# Mutations in a helical minibinder against a Weeksellaceae dUTPase

An arginine set among mostly hydrophobic strand residues was the most distinctive feature of this site on deoxyuridine 5'-triphosphate nucleotidohydrolase (dUTPase) from Weeksellaceae. The enzyme breaks down dUTP, which helps keep uracil out of DNA.

Target sequence: MKVKVINISKHALPEYKTALSAGMDLTANIDAPIELKPLERRLIPTGLSIELPAGYEAQVRPRSGMALKYGLTCLNSPGTIDADYRGEIGVILANVSNEAVTINDGERIAQLVIAKHETVEWEESNALNETERGAGGFGSTGKQ

Starting binder sequence: RELTEEDLKEIEEFYEGIIRFLEDVREFLNEDIMGGVRYTEEDKEQIMEELRERAFASLEELVAKR

Modelled complex:
């Protein structure tokens, strides 16, 4: 599907790495390196703004390399970018390690995932059908 | 092994840093200008619990290095 994007960054538009990739890398759009000290958070601009179609959301997700190697977490997750948001997409990084980390311009700092969603109308009921799992959501292995 | 007075001071400062950091993030999550992201109250609590766990794990690492 097509999504309109405004790119005011110094960098190329994000791309899917492979034909089966669910997300695209977001890059930092900053004038100088940012030092993220232990127990510090920062909003990192990407220079990107998007126009999602109705029925779609976007999520900013952590990159495994940032979380595992640097002790950074992405506070955007698990929140939702709704289809009517037109502002800049920002990446909110927090350093929960005991060592400082430097973020450089153009560095890949998060992933952007676009996903379709449903909306529901409730049908209130006094009973639900039975399933093998039933009410055993904590790893039930019964025959049910 | 034995922790020095300087080690204990560093540990206490990091602990106090964790408390301030968690308070700052909670206030931050209640603002509407969070990189375009909407949070449910459950999302906020999940984020805060994960941050608490990881920050105190980092404190444990700091202690272990001494």

That arginine was the target's R41. Around it lay the target's L39, I92, A94 and V96, bordered by a loop from L75 to D82 and a second loop around N98 and E99. The starting minibinder covered the site with two helices and a connecting loop. On its first helix, F14, I18 and F21 met the target's L39, D24 formed a salt bridge with R41, and F28 lay against R41 and I92. Its loop residue R38 paired with the target's D82, while the second helix ran past P78, L75 and V96.

Structures and outcomes alike were computed, not measured: each change in binding was read from how a structure prediction model rated that variant's interface.

## A55N

A55 sat on the binder's second helix, where its small side chain grazed the target's L39 and V96. Our model estimated that A55N greatly diminished binding, and the mutation was dropped. N55 could not be placed reliably, so its contacts are unknown. A polar amide facing two hydrophobic residues was the likely problem.

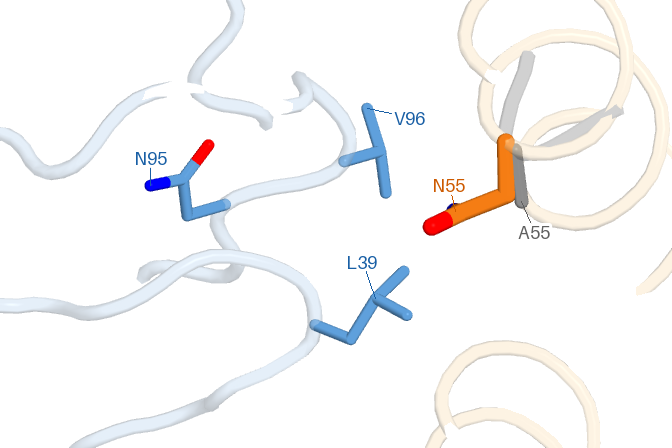
A55N laid onto the earlier design's pose, with the old side chain gray, the new one orange and the target's L39, N95 and V96 blue. Here and below, any dashes link polar atoms that lie close in one sampled model; the discussion ignores those that don't recur across predictions.

## F28V + Q46G + R54I

On the first helix, F28 packed against the target's R41 and I92. On the second, Q46 brushed P78, and R54 hydrogen-bonded to T73 and lay against V96. The F28V + Q46G + R54I variant was not kept; it was predicted to bind the target worse. V28 still met R41 but not I92, G46 had no lasting contact, and I54 kept only V96. Smaller side chains at 28 and 46 probably left less contact, though the three effects could not be separated.

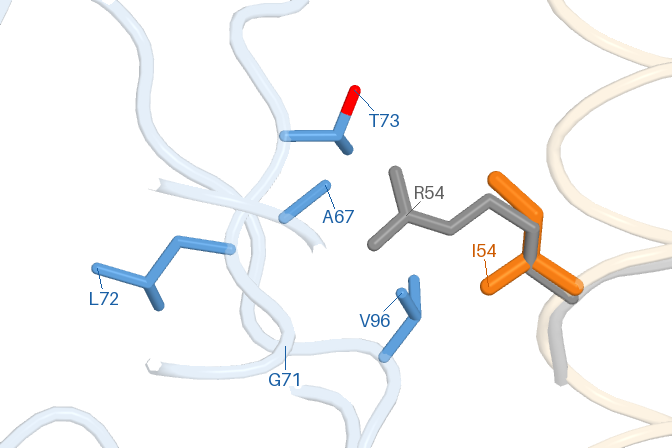
R54I beside the target's A67, T73 and V96.

## I18L

I18, on the first helix, packed against the target's L39. For the I18L variant, predicted affinity relative to the current lead fell, and isoleucine stayed. L18 only skimmed L39, although the binder's I47 now reached the target's S77. Leucine matches isoleucine in size and polarity, so the difference in shape was the likelier cause.

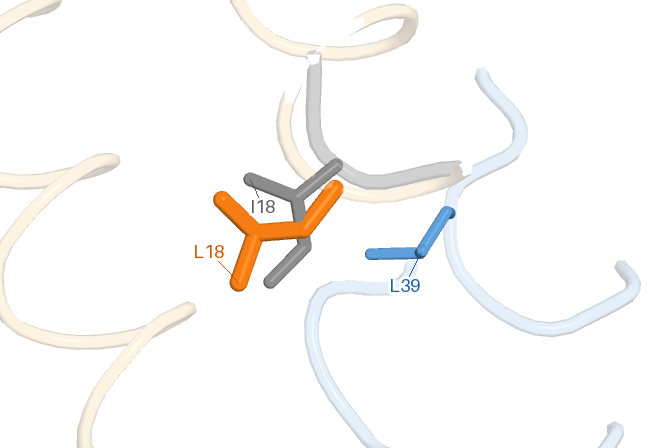
I18L beside the target's L39.

## V25L + F28W + E61Y

V25 packed on the target's L75, F28 on R41 and I92, and E61, far along the second helix, just reached N98. The interaction between the target and the V25L + F28W + E61Y variant was predicted to be essentially unaffected, and the current lead stood. W28 held R41 and I92, as expected of another large aromatic. L25 touched R41 and L75 only lightly, and Y61 found no stable partner. Elsewhere, the binder's L51 gained V96 while its V37 lost T80.

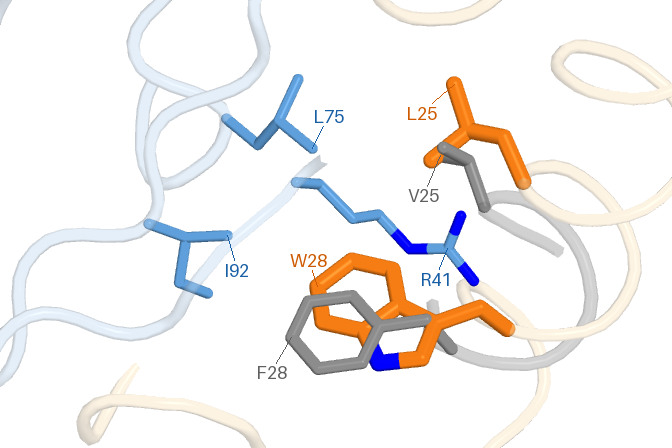
V25L and F28W beside the target's R41, L75 and I92.

## A55L

The same alanine, A55, grazing the target's L39 and V96, was replaced by leucine. The A55L variant was expected to gain affinity for the target, and it became the current lead. L55 packed firmly against V96. The binder's F21 shifted from V96 onto E40 and R41, and I47 reached S77. A larger nonpolar side chain probably suited this hydrophobic patch, where the polar asparagine had not.

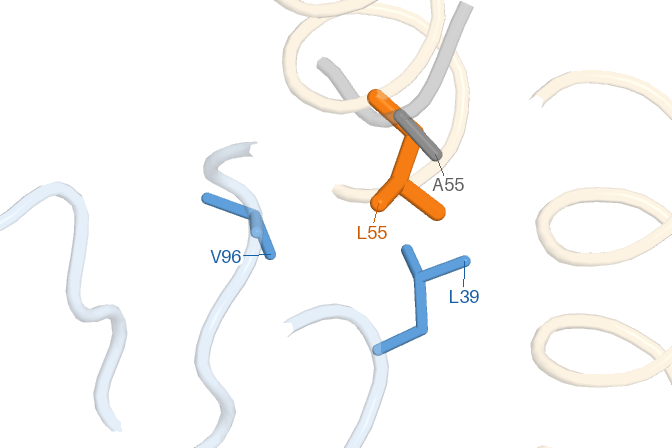
A55L beside the target's L39 and V96.

## V37I + Q46R + L51F

In the current lead, the loop residue V37 packed on the target's N76 and G79, Q46 lightly touched P78, and L51 packed on L75. Our model estimated that V37I + Q46R + L51F greatly diminished binding, and the variant was rejected. None of the new side chains could be positioned with confidence. All three were larger than those they replaced, so crowding was possible, but no one mutation could be singled out.

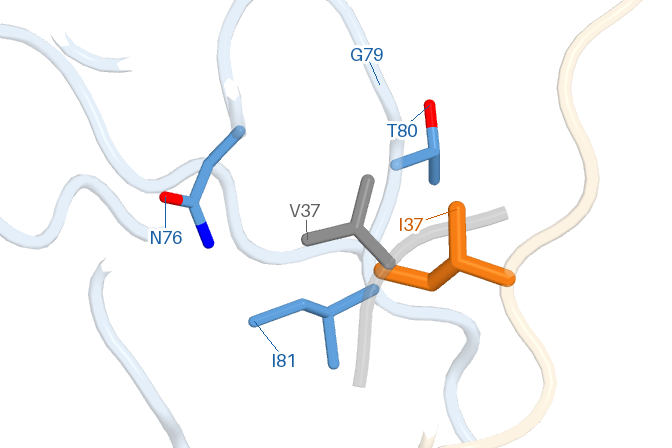
V37I laid onto the earlier design's pose, beside the target's N76, G79, T80 and I81.

## M34P

M34, in the binder's loop, made slight contact with the target's I92. The M34P variant showed no predicted gain or loss of note, and methionine was retained. P34 touched I92 just as lightly, while the neighboring I33 picked up the target's Y85. With so little contact at stake, a small effect was unsurprising.

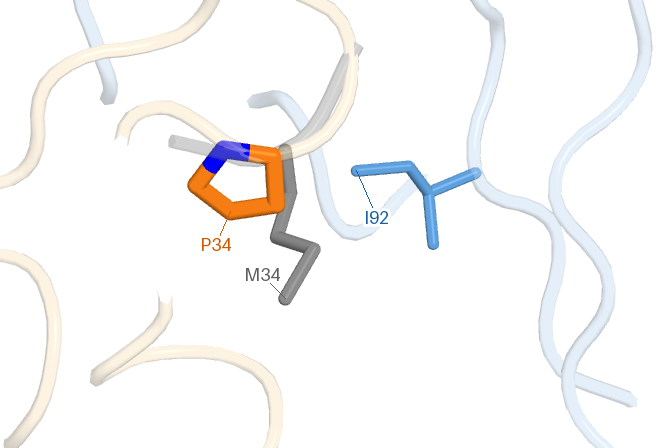
M34P beside the target's I92.

## D24E

D24, on the first helix, formed a salt bridge with the target's R41. For the D24E variant, predicted affinity relative to the current lead stayed about level, and aspartate was kept. E24 preserved the salt bridge, though the binder's F21 lost its contact with R41. The unchanged negative charge probably explained the similar result.

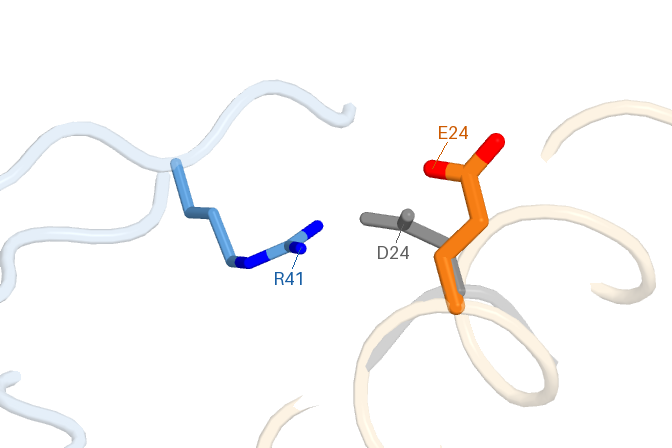
D24E beside the target's R41.

## R54F

R54 now packed on the target's V96, without the earlier hydrogen bond to T73. The interaction between the target and the R54F variant was predicted to be largely unaffected, so arginine remained. F54 spread over A67, T73 and V96. This broader contact brought no predicted benefit, and the contacts did not show why.

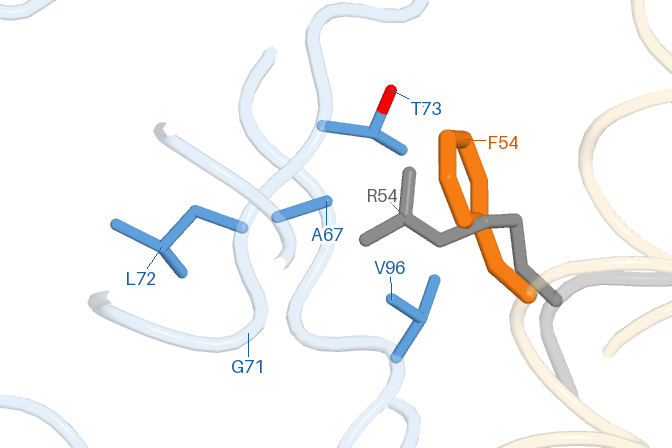
R54F beside the target's A67, T73 and V96.

## R38I

R38, in the loop, joined the target's T80 through backbone hydrogen bonding and formed a salt bridge with D82. The R38I variant was expected to lose affinity for the target, and it was discarded. I38 kept the backbone link to T80 but not the salt bridge. An uncharged side chain cannot pair with D82, which probably accounted for the loss.

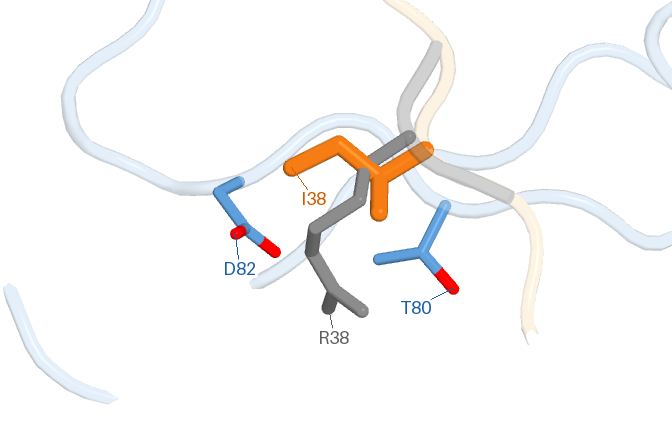
R38I beside the target's T80 and D82.

## F14R

F14, near the start of the first helix, packed on the target's L39 and N98. Our model estimated that F14R greatly diminished binding, and phenylalanine was kept. No dependable position emerged for R14. Replacing a nonpolar aromatic with a positive charge beside L39 was the likely fault.

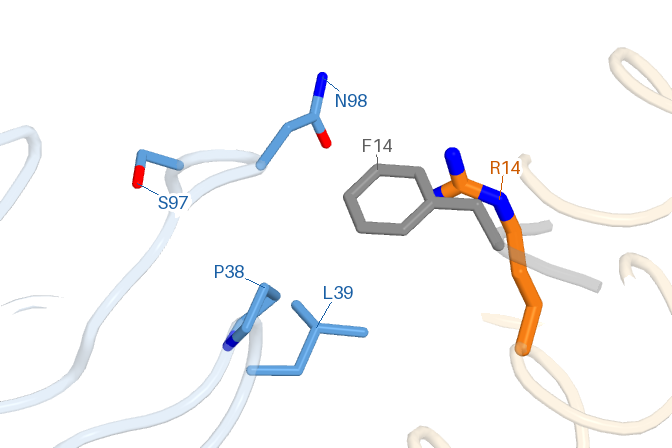
F14R beside the target's P38, L39, S97 and N98.

## I18L + F21K + L55F

I18 packed on the target's L39, F21 on L39, E40 and R41, and L55 on V96. The I18L + F21K + L55F variant was not carried forward; it was predicted to bind the target far worse. The modelled complex was too uncertain to assign contacts. I18L alone had already been unfavorable in the earlier lead, and lysine's charge beside L39 may have added to the harm, but the shares of F21K and L55F remained unresolved.

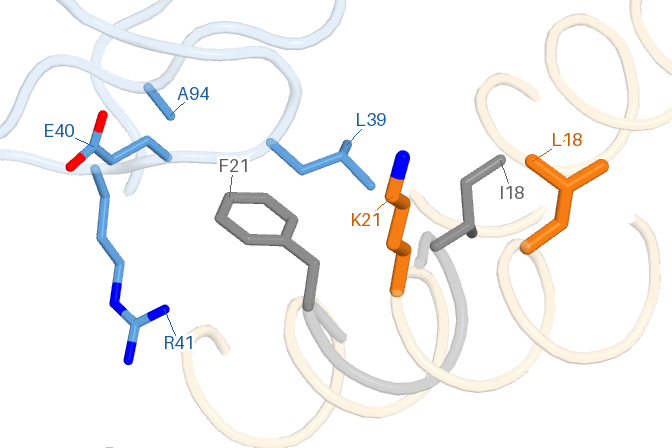
I18L and F21K beside the target's L39, E40, R41 and A94.

## I18V + R38Y + L62R

I18 again met the target's L39, R38 held T80 and D82, and L62, late in the second helix, skirted N98. For the I18V + R38Y + L62R variant, predicted affinity relative to the current lead fell sharply, and all three mutations were abandoned. No trustworthy contacts could be read for the new residues. Tyrosine could not replace arginine's charge opposite D82, a plausible contributor, but the trio was never separated.

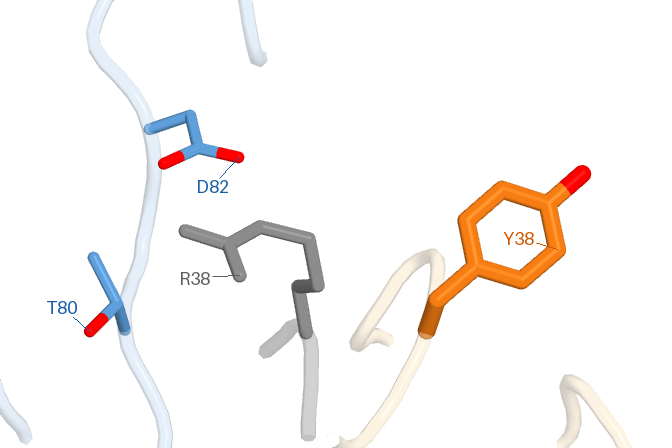
R38Y laid onto the earlier design's pose, beside the target's T80 and D82.

## F28M + Y39Q + R54M

F28 packed on the target's R41 and I92, and R54 on V96. In the loop, the Y39 side chain hydrogen-bonded to the backbone of L75 and lay against L75, N76 and G79. The interaction between the target and the F28M + Y39Q + R54M variant was predicted to benefit, and this variant became the current lead. M28 met R41, L75 and I92, M54 met T73 and V96, and Q39 hydrogen-bonded to the backbone of L75 and P78. The binder's M34 also gained a hydrogen bond to N76 through its backbone, V37 reached I81, and Q46 packed on P78. Long, flexible methionines may have suited the hydrophobic surface, but the credit could not be divided.

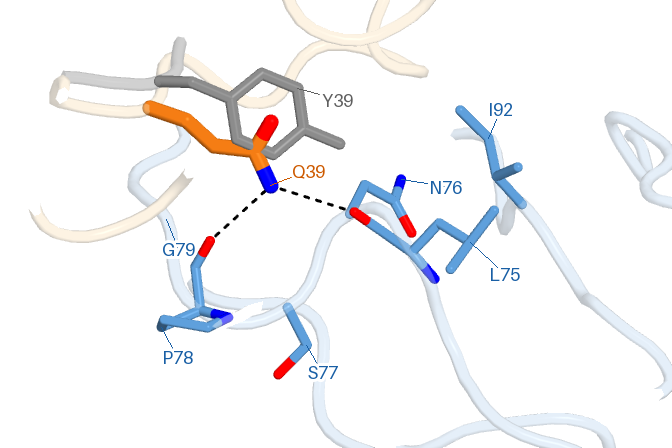
Y39Q beside the target's L75, N76, S77, P78, G79 and I92.

## M34Q + L55I + L62M

M34 now held the target's N76 through its backbone, L55 packed on V96, and L62 passed close to N98. The M34Q + L55I + L62M variant was expected to lose affinity for the target, and the current lead stayed in place. Q34 kept the N76 bond and added I92, I55 covered L39 and V96, and M62 packed on N98. These contacts looked at least as full as before, so they did not explain the decline.

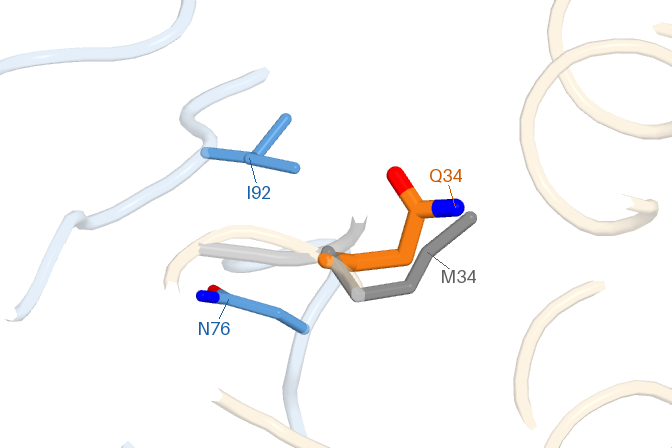
M34Q beside the target's N76 and I92.

## E6A + D7E + K9R

E6, D7 and K9, near the start of the first helix, had no lasting contact with the target. Our model estimated that E6A + D7E + K9R did not appreciably change binding, and the original residues were kept. The replacements also stayed clear of the target, which probably explained the small effect.

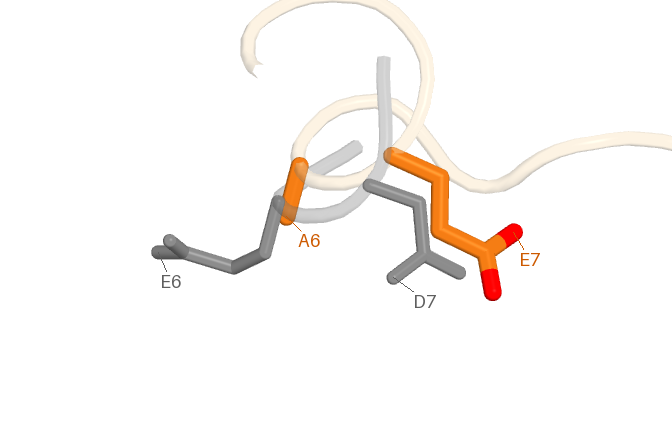
E6A and D7E, with no target residue close enough to be drawn.

## E53N

E53, on the second helix, had no stable target contact. The E53N variant brought no clear predicted gain or loss, and glutamate was retained. N53 likewise found no steady partner, so losing the charge probably mattered little here.

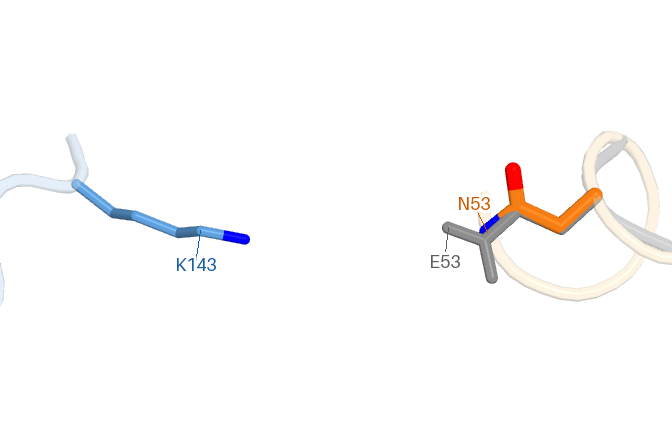
E53N beside the target's K143.

## Final design

The best design combined A55L with F28M + Y39Q + R54M, and was predicted to bind better than the starting sequence. Whether it binds in reality is unknown.

Final binder sequence: RELTEEDLKEIEEFYEGIIRFLEDVREMLNEDIMGGVRQTEEDKEQIMEELREMLFASLEELVAKR

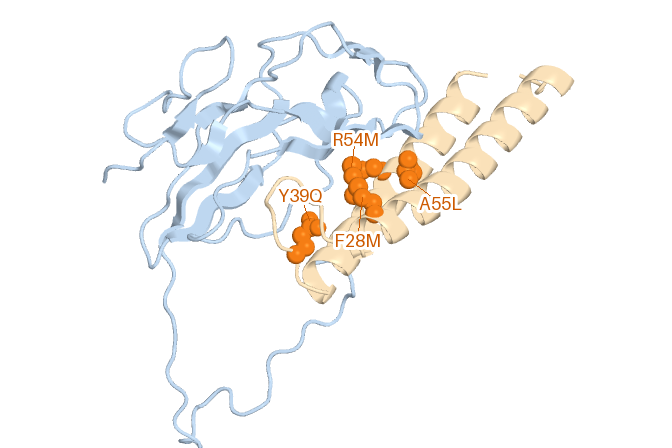
The whole final complex, with the target pale blue, the binder pale orange and the side chains that differ from the start shown as orange spheres.

## What this target favored

The predictions favored a nonpolar first-helix face against the target's L39: an aromatic at 14, where arginine was strongly unfavorable, and isoleucine at 18, where leucine alone was worse. Position 21 also carried this face, and phenylalanine was the safer choice, although lysine was tried only in company. At 55, leucine improved on alanine and asparagine did badly; isoleucine and phenylalanine appeared only in losing combinations.

Charge mattered where a partner was present. An acid at 24, aspartate or glutamate, suited the target's R41, and arginine at 38 suited D82. Losing that arginine was unfavorable in R38I and may have contributed to the later trio.

Other lessons were tentative. Position 28 seemed to want a side chain long enough to reach both R41 and I92, with methionine in the winning set. Position 54 tolerated phenylalanine and accepted methionine. Glutamine at 39 worked alongside those methionines, bonding to the target's loop backbone. Bulkier residues at 37, 46 and 51 failed together and warranted caution. Positions without target contact, such as 53, offered little predicted leverage.